# Editing an antibody Fv against transcription elongation factor 1 homolog

The target was a protostome transcription elongation factor 1 homolog, a small zinc-binding protein. Its site consisted mainly of two loops and a neighbouring helix.

Target sequence: MGRRKSKRKPPPKKKLTEPLAEQFNCPFCSYNSSCEVKMDKRRNLAKITCRVCQEDFKTIIHYLSEPIDVYNDWIDMCEAKN

Starting Fv: VH: QVQLQQSGPGLVKPSGTLSLTCAVSGASLTRLQQLSWVRQSPGRGLEWIGGIIVGVMRSYSPSLKSRVTMSVDQPKNQFSLHLTSVTAADTAVYYCARYYNETAYWGQGTLVTVSS VL: DIQLTQSPSSLSVSVGDRVTITCRASQAIGLALAWYQQKPGKAPKLLLYAASDLQSGVPSRFSGSGSGTDFTLTISSLQPEDFATYYCQHLSPKHFFGGGTKVEIK

In silico complex, binder last:
């Protein structure tokens, strides 16, 4: 007669730690922390969007680019056009 | 408490220049603040004249664009409106406003009358 | 450029009434709309920022809703001090206003 083994407990769930997304103040509608950068470093593209006024900007990035670089590029383009 | 205090002449001759200044207290005029001028003819609605996003851009109402200039004097913490070649149609109460941090503060208003 | 159309242009109402004012944008503007109250001889007073964000010191009977092109200001129970003209405004580098809605005593 073979022994029966009890079922093992499932492993505990891992806790996920996610970094907070950087958010920037919108220059066009004056809303705080409404602009978020989405970076696709595989395609060398980034987009910054205000969730309040929906103004956006797309630019080319490098794998070392950071969200603040995209924001600063946006503001610099606004200055150059004016 | 941020406060906006307007100054400037309330009577301007036809073909002259309307000039108003808005002095800001309780905050420094820094980059990304929005500064605007608005007017209201007697018994009428609010009309946006133009504005400045400090260090970023300037925008003007299309109907007034050829006659409007605006400036910021950061050391004096003031901003100004100049409207040239005025006519009786420019008679209105003029307001300055400052937008920053999800709010806006307004000046007290200045009645400007264009008359001989 | 954005055009804002308010309706109605005027209302005759009584104290205690629920008041609804609408603002329609000529194209989608997200949440980028402010509401103002103006009394005769006074500067406009900001009530709501970004469609629904109530300003400090503004009574909770004022509320706002909407996004995109259609926006609503509601006064849940009108008080005597609420007789005024109300304006919507686009929150952009160009601060175009709606035509206003005058709320008068019946």

Numbering is sequential along each chain, not by an antibody scheme. Initially, both VH and VL contacted the target's P27–N32 loop, while VL also held the loop containing V52 and C53. All structures and outcomes here came from computational prediction, not laboratory measurement. Each candidate was compared with the best design so far, called the parent sequence.

## Candidate 1: VH R31->K + VL L31->M

VH R31->K + VL L31->M left the prediction essentially unchanged and was not kept. Methionine preserved leucine's packing and backbone hydrogen bond with target V52, a bond that requires no particular side chain. At VH 31, both basic residues only grazed the target helix.

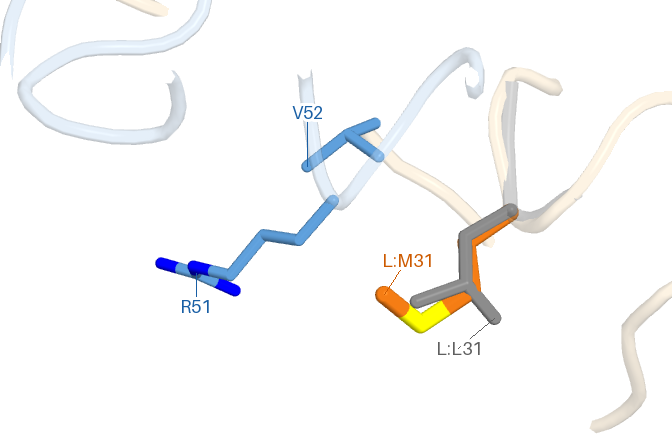
VL L31->M is shown beside target R51 and V52, with the old side chain gray, the new one orange and target residues blue. Throughout, dashed lines are the polar contacts of just the one model drawn; only those that persist from model to model count as bonds in the text.

## Candidate 2: VH E102->H

VH E102->H made no appreciable predicted difference, so the parent sequence stood. In CDR-H3, histidine retained the backbone pairing with target S30 and lay against Y31 and N32, but lacked glutamate's hydrogen bond to the N32 backbone.

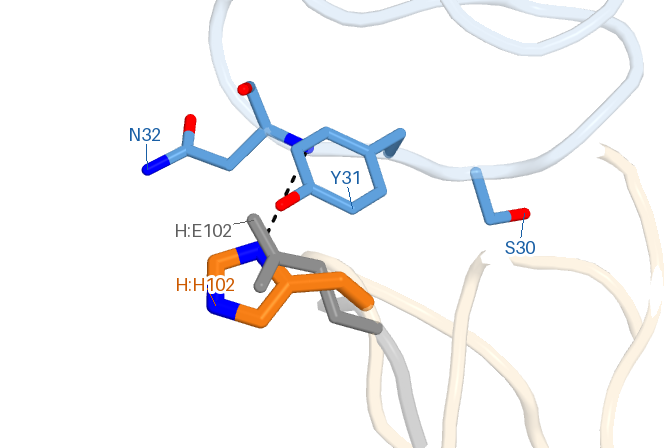
VH E102->H is shown with target S30, Y31 and N32.

## Candidate 3: VL L91->F

VL L91->F brought a predicted loss and was discarded. This CDR-L3 position still contacted target C29 and now reached V52, but hydrogen bonds from VH Q34 and E102 to the target backbone disappeared. The larger ring may have displaced the target loop.

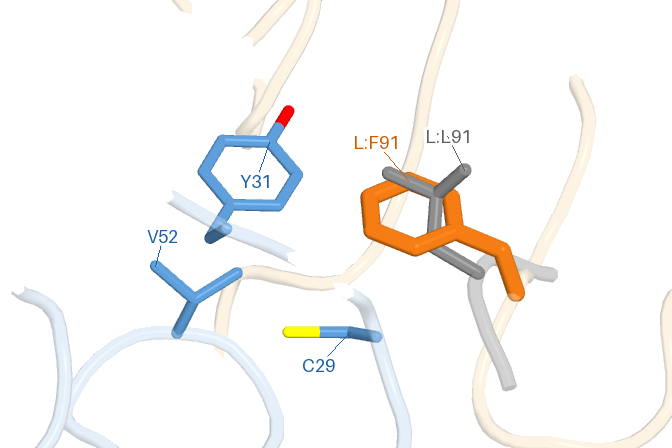
VL L91->F is shown with target C29, Y31 and V52.

## Candidate 4: VH E102->N

With VH E102->N came a predicted gain and a new parent sequence. Asparagine kept the hydrogen bonds to target S30 and N32 and the contact with Y31, although packing against N32 lapsed. Elsewhere, VH I53 reached target P27, and VH N101 bonded to target N25. A short, neutral amide may have fitted this loop better than glutamate or histidine.

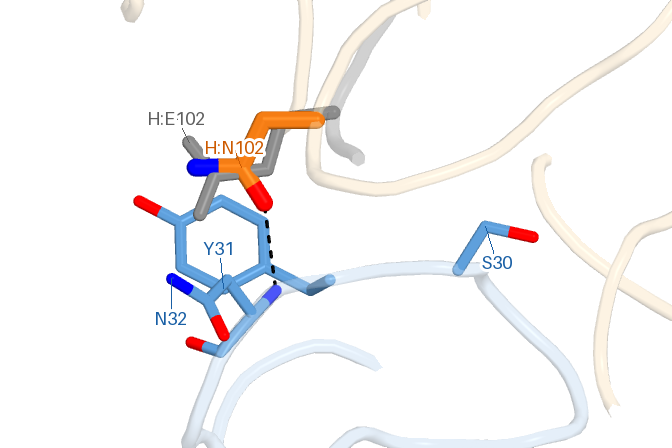
VH E102->N is shown with target S30, Y31 and N32.

## Candidate 5: VH L32->K + VL Y49->H

The pair VH L32->K + VL Y49->H was rejected after a large predicted loss. Lysine lay against target Y71, whereas leucine had met P27. Histidine retained contact with target Y31 but lost tyrosine's hydrogen bond to the C29 backbone. CDR-H3 also lost its backbone pairing with target S30. Either edit could have been responsible.

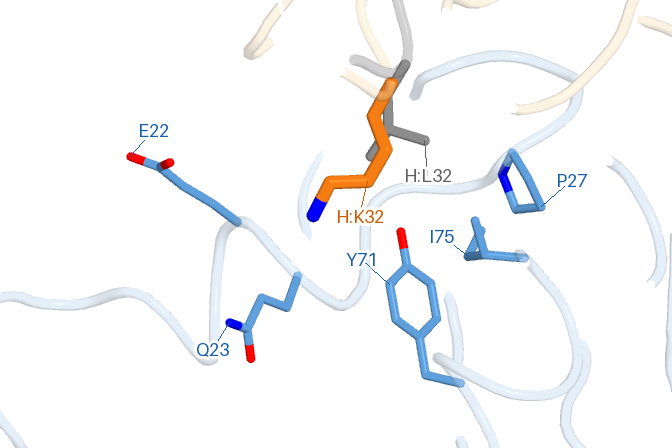
VH L32->K is shown with target residues including P27, Y71 and I75.

## Candidate 6: VL H95->R

VL H95->R came out level in the prediction and was not carried forward. Histidine had made no consistent target contact, while the longer arginine hydrogen-bonded to target S30 and the C29 backbone. Meanwhile, VH L32 moved from target P27 to I75, and VH R31 lost I75, possibly offsetting the new bonds.

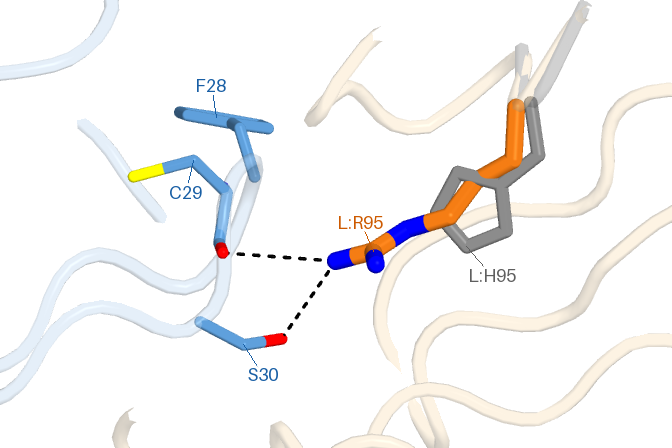
VL H95->R is shown with target F28, C29 and S30.

## Candidate 7: VH Y100->E

VH Y100->E produced a predicted gain and joined VH N102 in the parent sequence. Tyrosine had merely brushed target N25 and S30, and glutamate only brushed S30, so direct contacts did not explain the result. CDR-H3 may have settled differently: VH Y99 gained a backbone hydrogen bond to target S30, and VH N101 switched its bond from target N25 to N32.

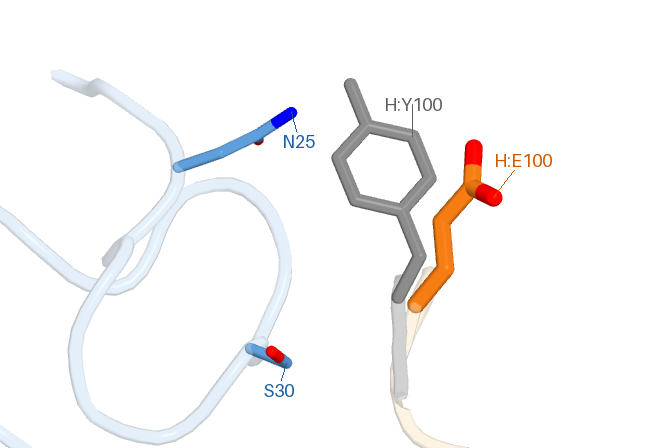
VH Y100->E is shown with target N25 and S30.

## Candidate 8: VH V56->F + VH M57->H

VH V56->F + VH M57->H led to a large predicted loss, and neither was kept. In CDR-H2, valine had contacted target C78 and E79, whereas phenylalanine spread across P27, F28, I75 and C78. Histidine largely gave up methionine's packing against target N82. VH L32, Q34 and I53 all lost contacts with target P27, suggesting crowding by the phenylalanine, although the edits were not tested separately.

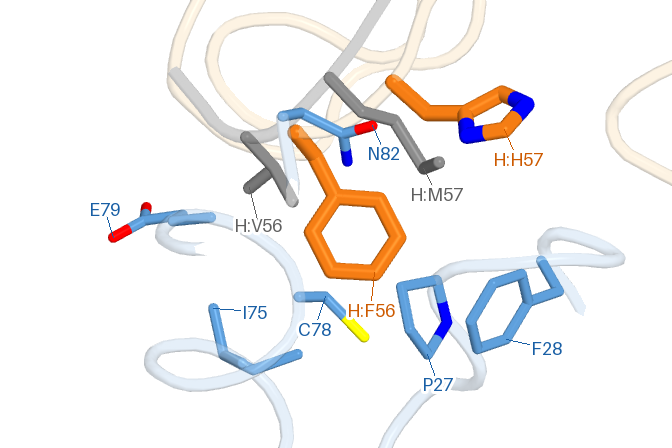
VH V56->F + VH M57->H is shown with target P27, F28, I75, C78, E79 and N82.

## Candidate 9: VL A50->Y

For VL A50->Y, the result was a predicted loss, so alanine stayed. Alanine had contacted target Y31; tyrosine also reached C29 and V52 and hydrogen-bonded to the target backbone. However, VH L32 lost target P27, and VH I53 lost both P27 and F28. Extra bulk in CDR-L2 apparently came at the expense of VH packing.

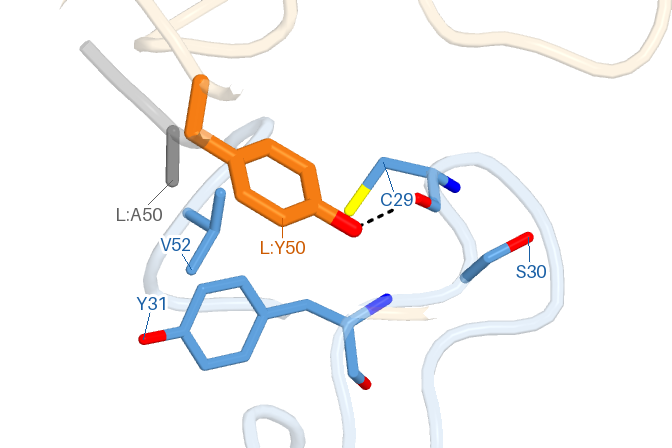
VL A50->Y is shown with target C29, S30, Y31 and V52.

## Candidate 10: VL Y49->T

The framework edit VL Y49->T caused a large predicted loss and was dropped. Threonine still met target Y31, but the hydrogen bond to the C29 backbone vanished, as did bonds from VH Q34 and Y99 to the same loop. Like histidine earlier, threonine probably lacked tyrosine's reach.

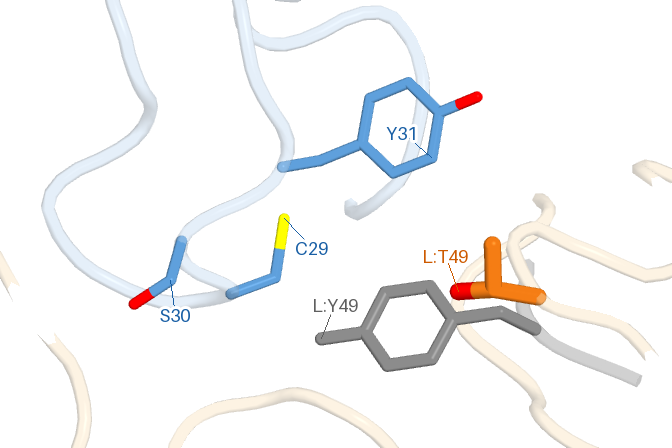
VL Y49->T is shown with target C29, S30 and Y31.

## Candidate 11: VL I29->L + VL G30->R

VL I29->L + VL G30->R gave a predicted loss, leaving the parent sequence in place. Leucine, like isoleucine, skimmed target V52 and C53. Arginine turned glycine's faint contacts with target V52 and Q54 into packing and bonded to the R51 backbone. These contacts did not account for the loss; either edit might have strained CDR-L1.

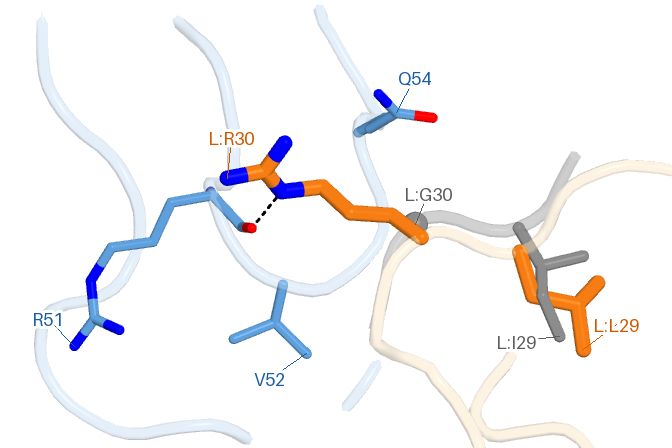
VL I29->L + VL G30->R is shown with target R51, V52 and Q54.

## Candidate 12: VH I53->L

VH I53->L was set aside as a predicted loss. Isoleucine had rested against target P27 and F28, but leucine kept only P27. VH L32 and Q34 also lost contacts with this stretch. Because the two side chains are isomers, shape probably mattered more than size.

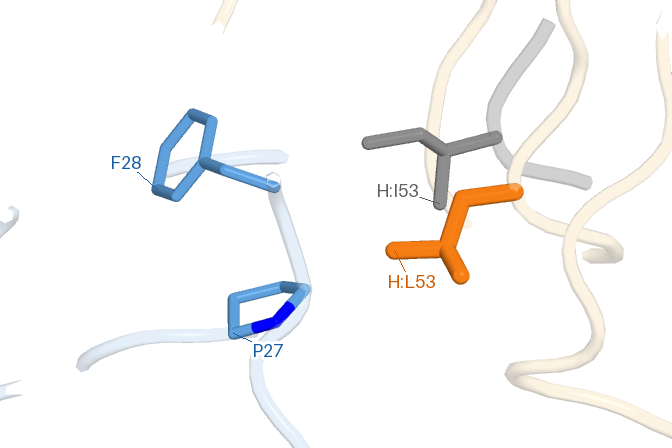
VH I53->L is shown with target P27 and F28.

## Candidate 13: VH I53->F

VH I53->F resulted in a large predicted loss, and isoleucine remained. Phenylalanine likewise held target P27 but lost F28, while VH Y99 lost its bond to target S30. Hydrophobicity alone seemed insufficient without isoleucine's compact, beta-branched shape.

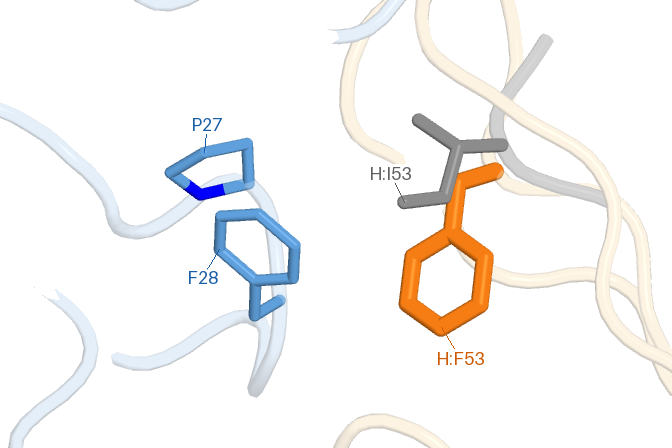
VH I53->F is shown with target P27 and F28.

## Candidate 14: VH Q34->E + VL L31->F

Combining VH Q34->E + VL L31->F gave a large predicted loss, and both were discarded. Glutamate kept the hydrogen bond to target S30 but lost those to the P27 and F28 backbone, plausibly because it lacks glutamine's amide donor. Phenylalanine preserved leucine's contacts with target V52. The contacts pointed toward the VH edit, but its effect was not isolated.

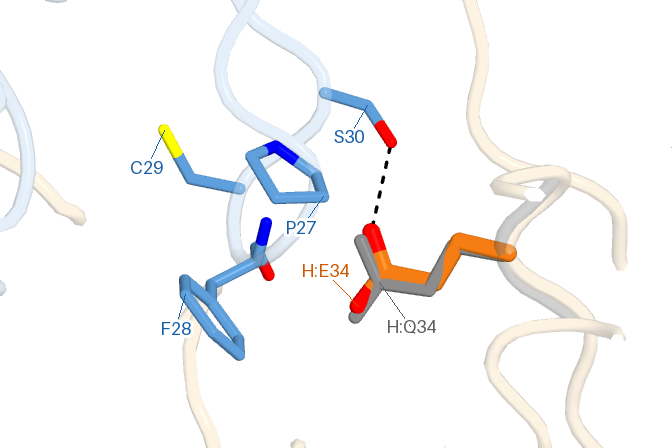
VH Q34->E is shown with target P27, F28, C29 and S30, with the old binder superimposed on the new pose.

## Candidate 15: VH Q34->Y + VL H95->R

VH Q34->Y + VL H95->R delivered a predicted gain, and both were retained. Tyrosine gave up glutamine's hydrogen bonds and only grazed target S30. Arginine, replacing a largely disengaged histidine, bonded to target S30 and the F28 backbone and lay against C29. VH N101 also gained backbone pairing with target S30.

Arginine may have taken over glutamine's role as a donor to this loop. It had been neutral alone on an earlier parent sequence, however, and tyrosine was never tried alone, so neither edit could take sole credit.

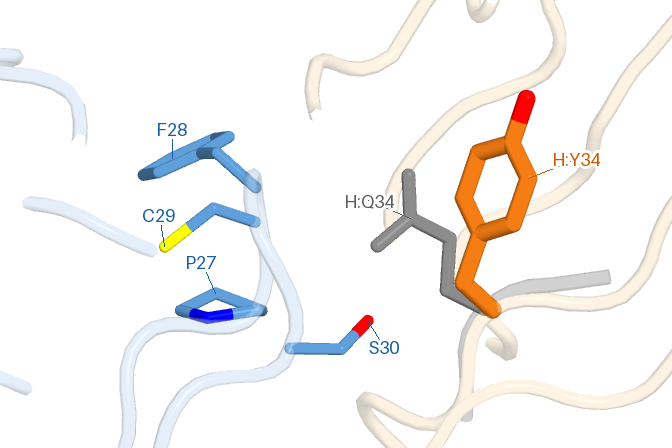
VH Q34->Y is shown with target P27, F28, C29 and S30.

## The final design

Candidate 15 was the best overall, with a large predicted gain over the start and a confidently modelled interface. It carried VH Q34->Y + VH Y100->E + VH E102->N + VL H95->R.

Final Fv: VH: QVQLQQSGPGLVKPSGTLSLTCAVSGASLTRLQYLSWVRQSPGRGLEWIGGIIVGVMRSYSPSLKSRVTMSVDQPKNQFSLHLTSVTAADTAVYYCARYENNTAYWGQGTLVTVSS VL: DIQLTQSPSSLSVSVGDRVTITCRASQAIGLALAWYQQKPGKAPKLLLYAASDLQSGVPSRFSGSGSGTDFTLTISSLQPEDFATYYCQHLSPKRFFGGGTKVEIK

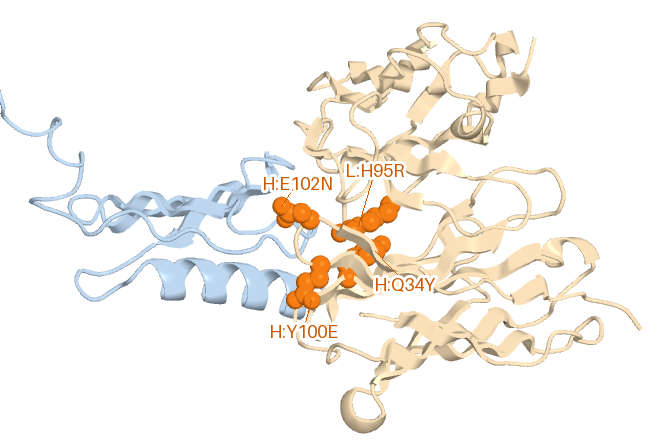
The final complex is shown with the target pale blue, the binder pale orange and side chains that differ from the start as orange spheres.

## What this target wanted from a binder

The predictions favored hydrogen bonds to the backbone of the target's P27–N32 loop. Suitable partners were a short amide at VH 102, tyrosine at VL 49, and either VH Q34 or, better, VL R95 paired with VH Y34. Glutamate was preferred to tyrosine at VH 100, despite little direct contact.

Around these bonds, the predictions favored closely fitted nonpolar side chains: VH I53 against target P27 and F28, VL L91 against target C29, and the small VL A50 against target Y31. VH L32, V56 and M57 extended the packing toward the target helix and N82, while the backbones of VL L31 and A32 held target V52.

The predictions argued against aromatic bulk at VH 53, VL 50 and VL 91, and against shortening VL Y49. Paired edits also cast doubt on charge at VH 32 or 34 and bulk at VH 56 or VL 30. Added contacts counted for little when they loosened the modelled hold on target P27 and F28.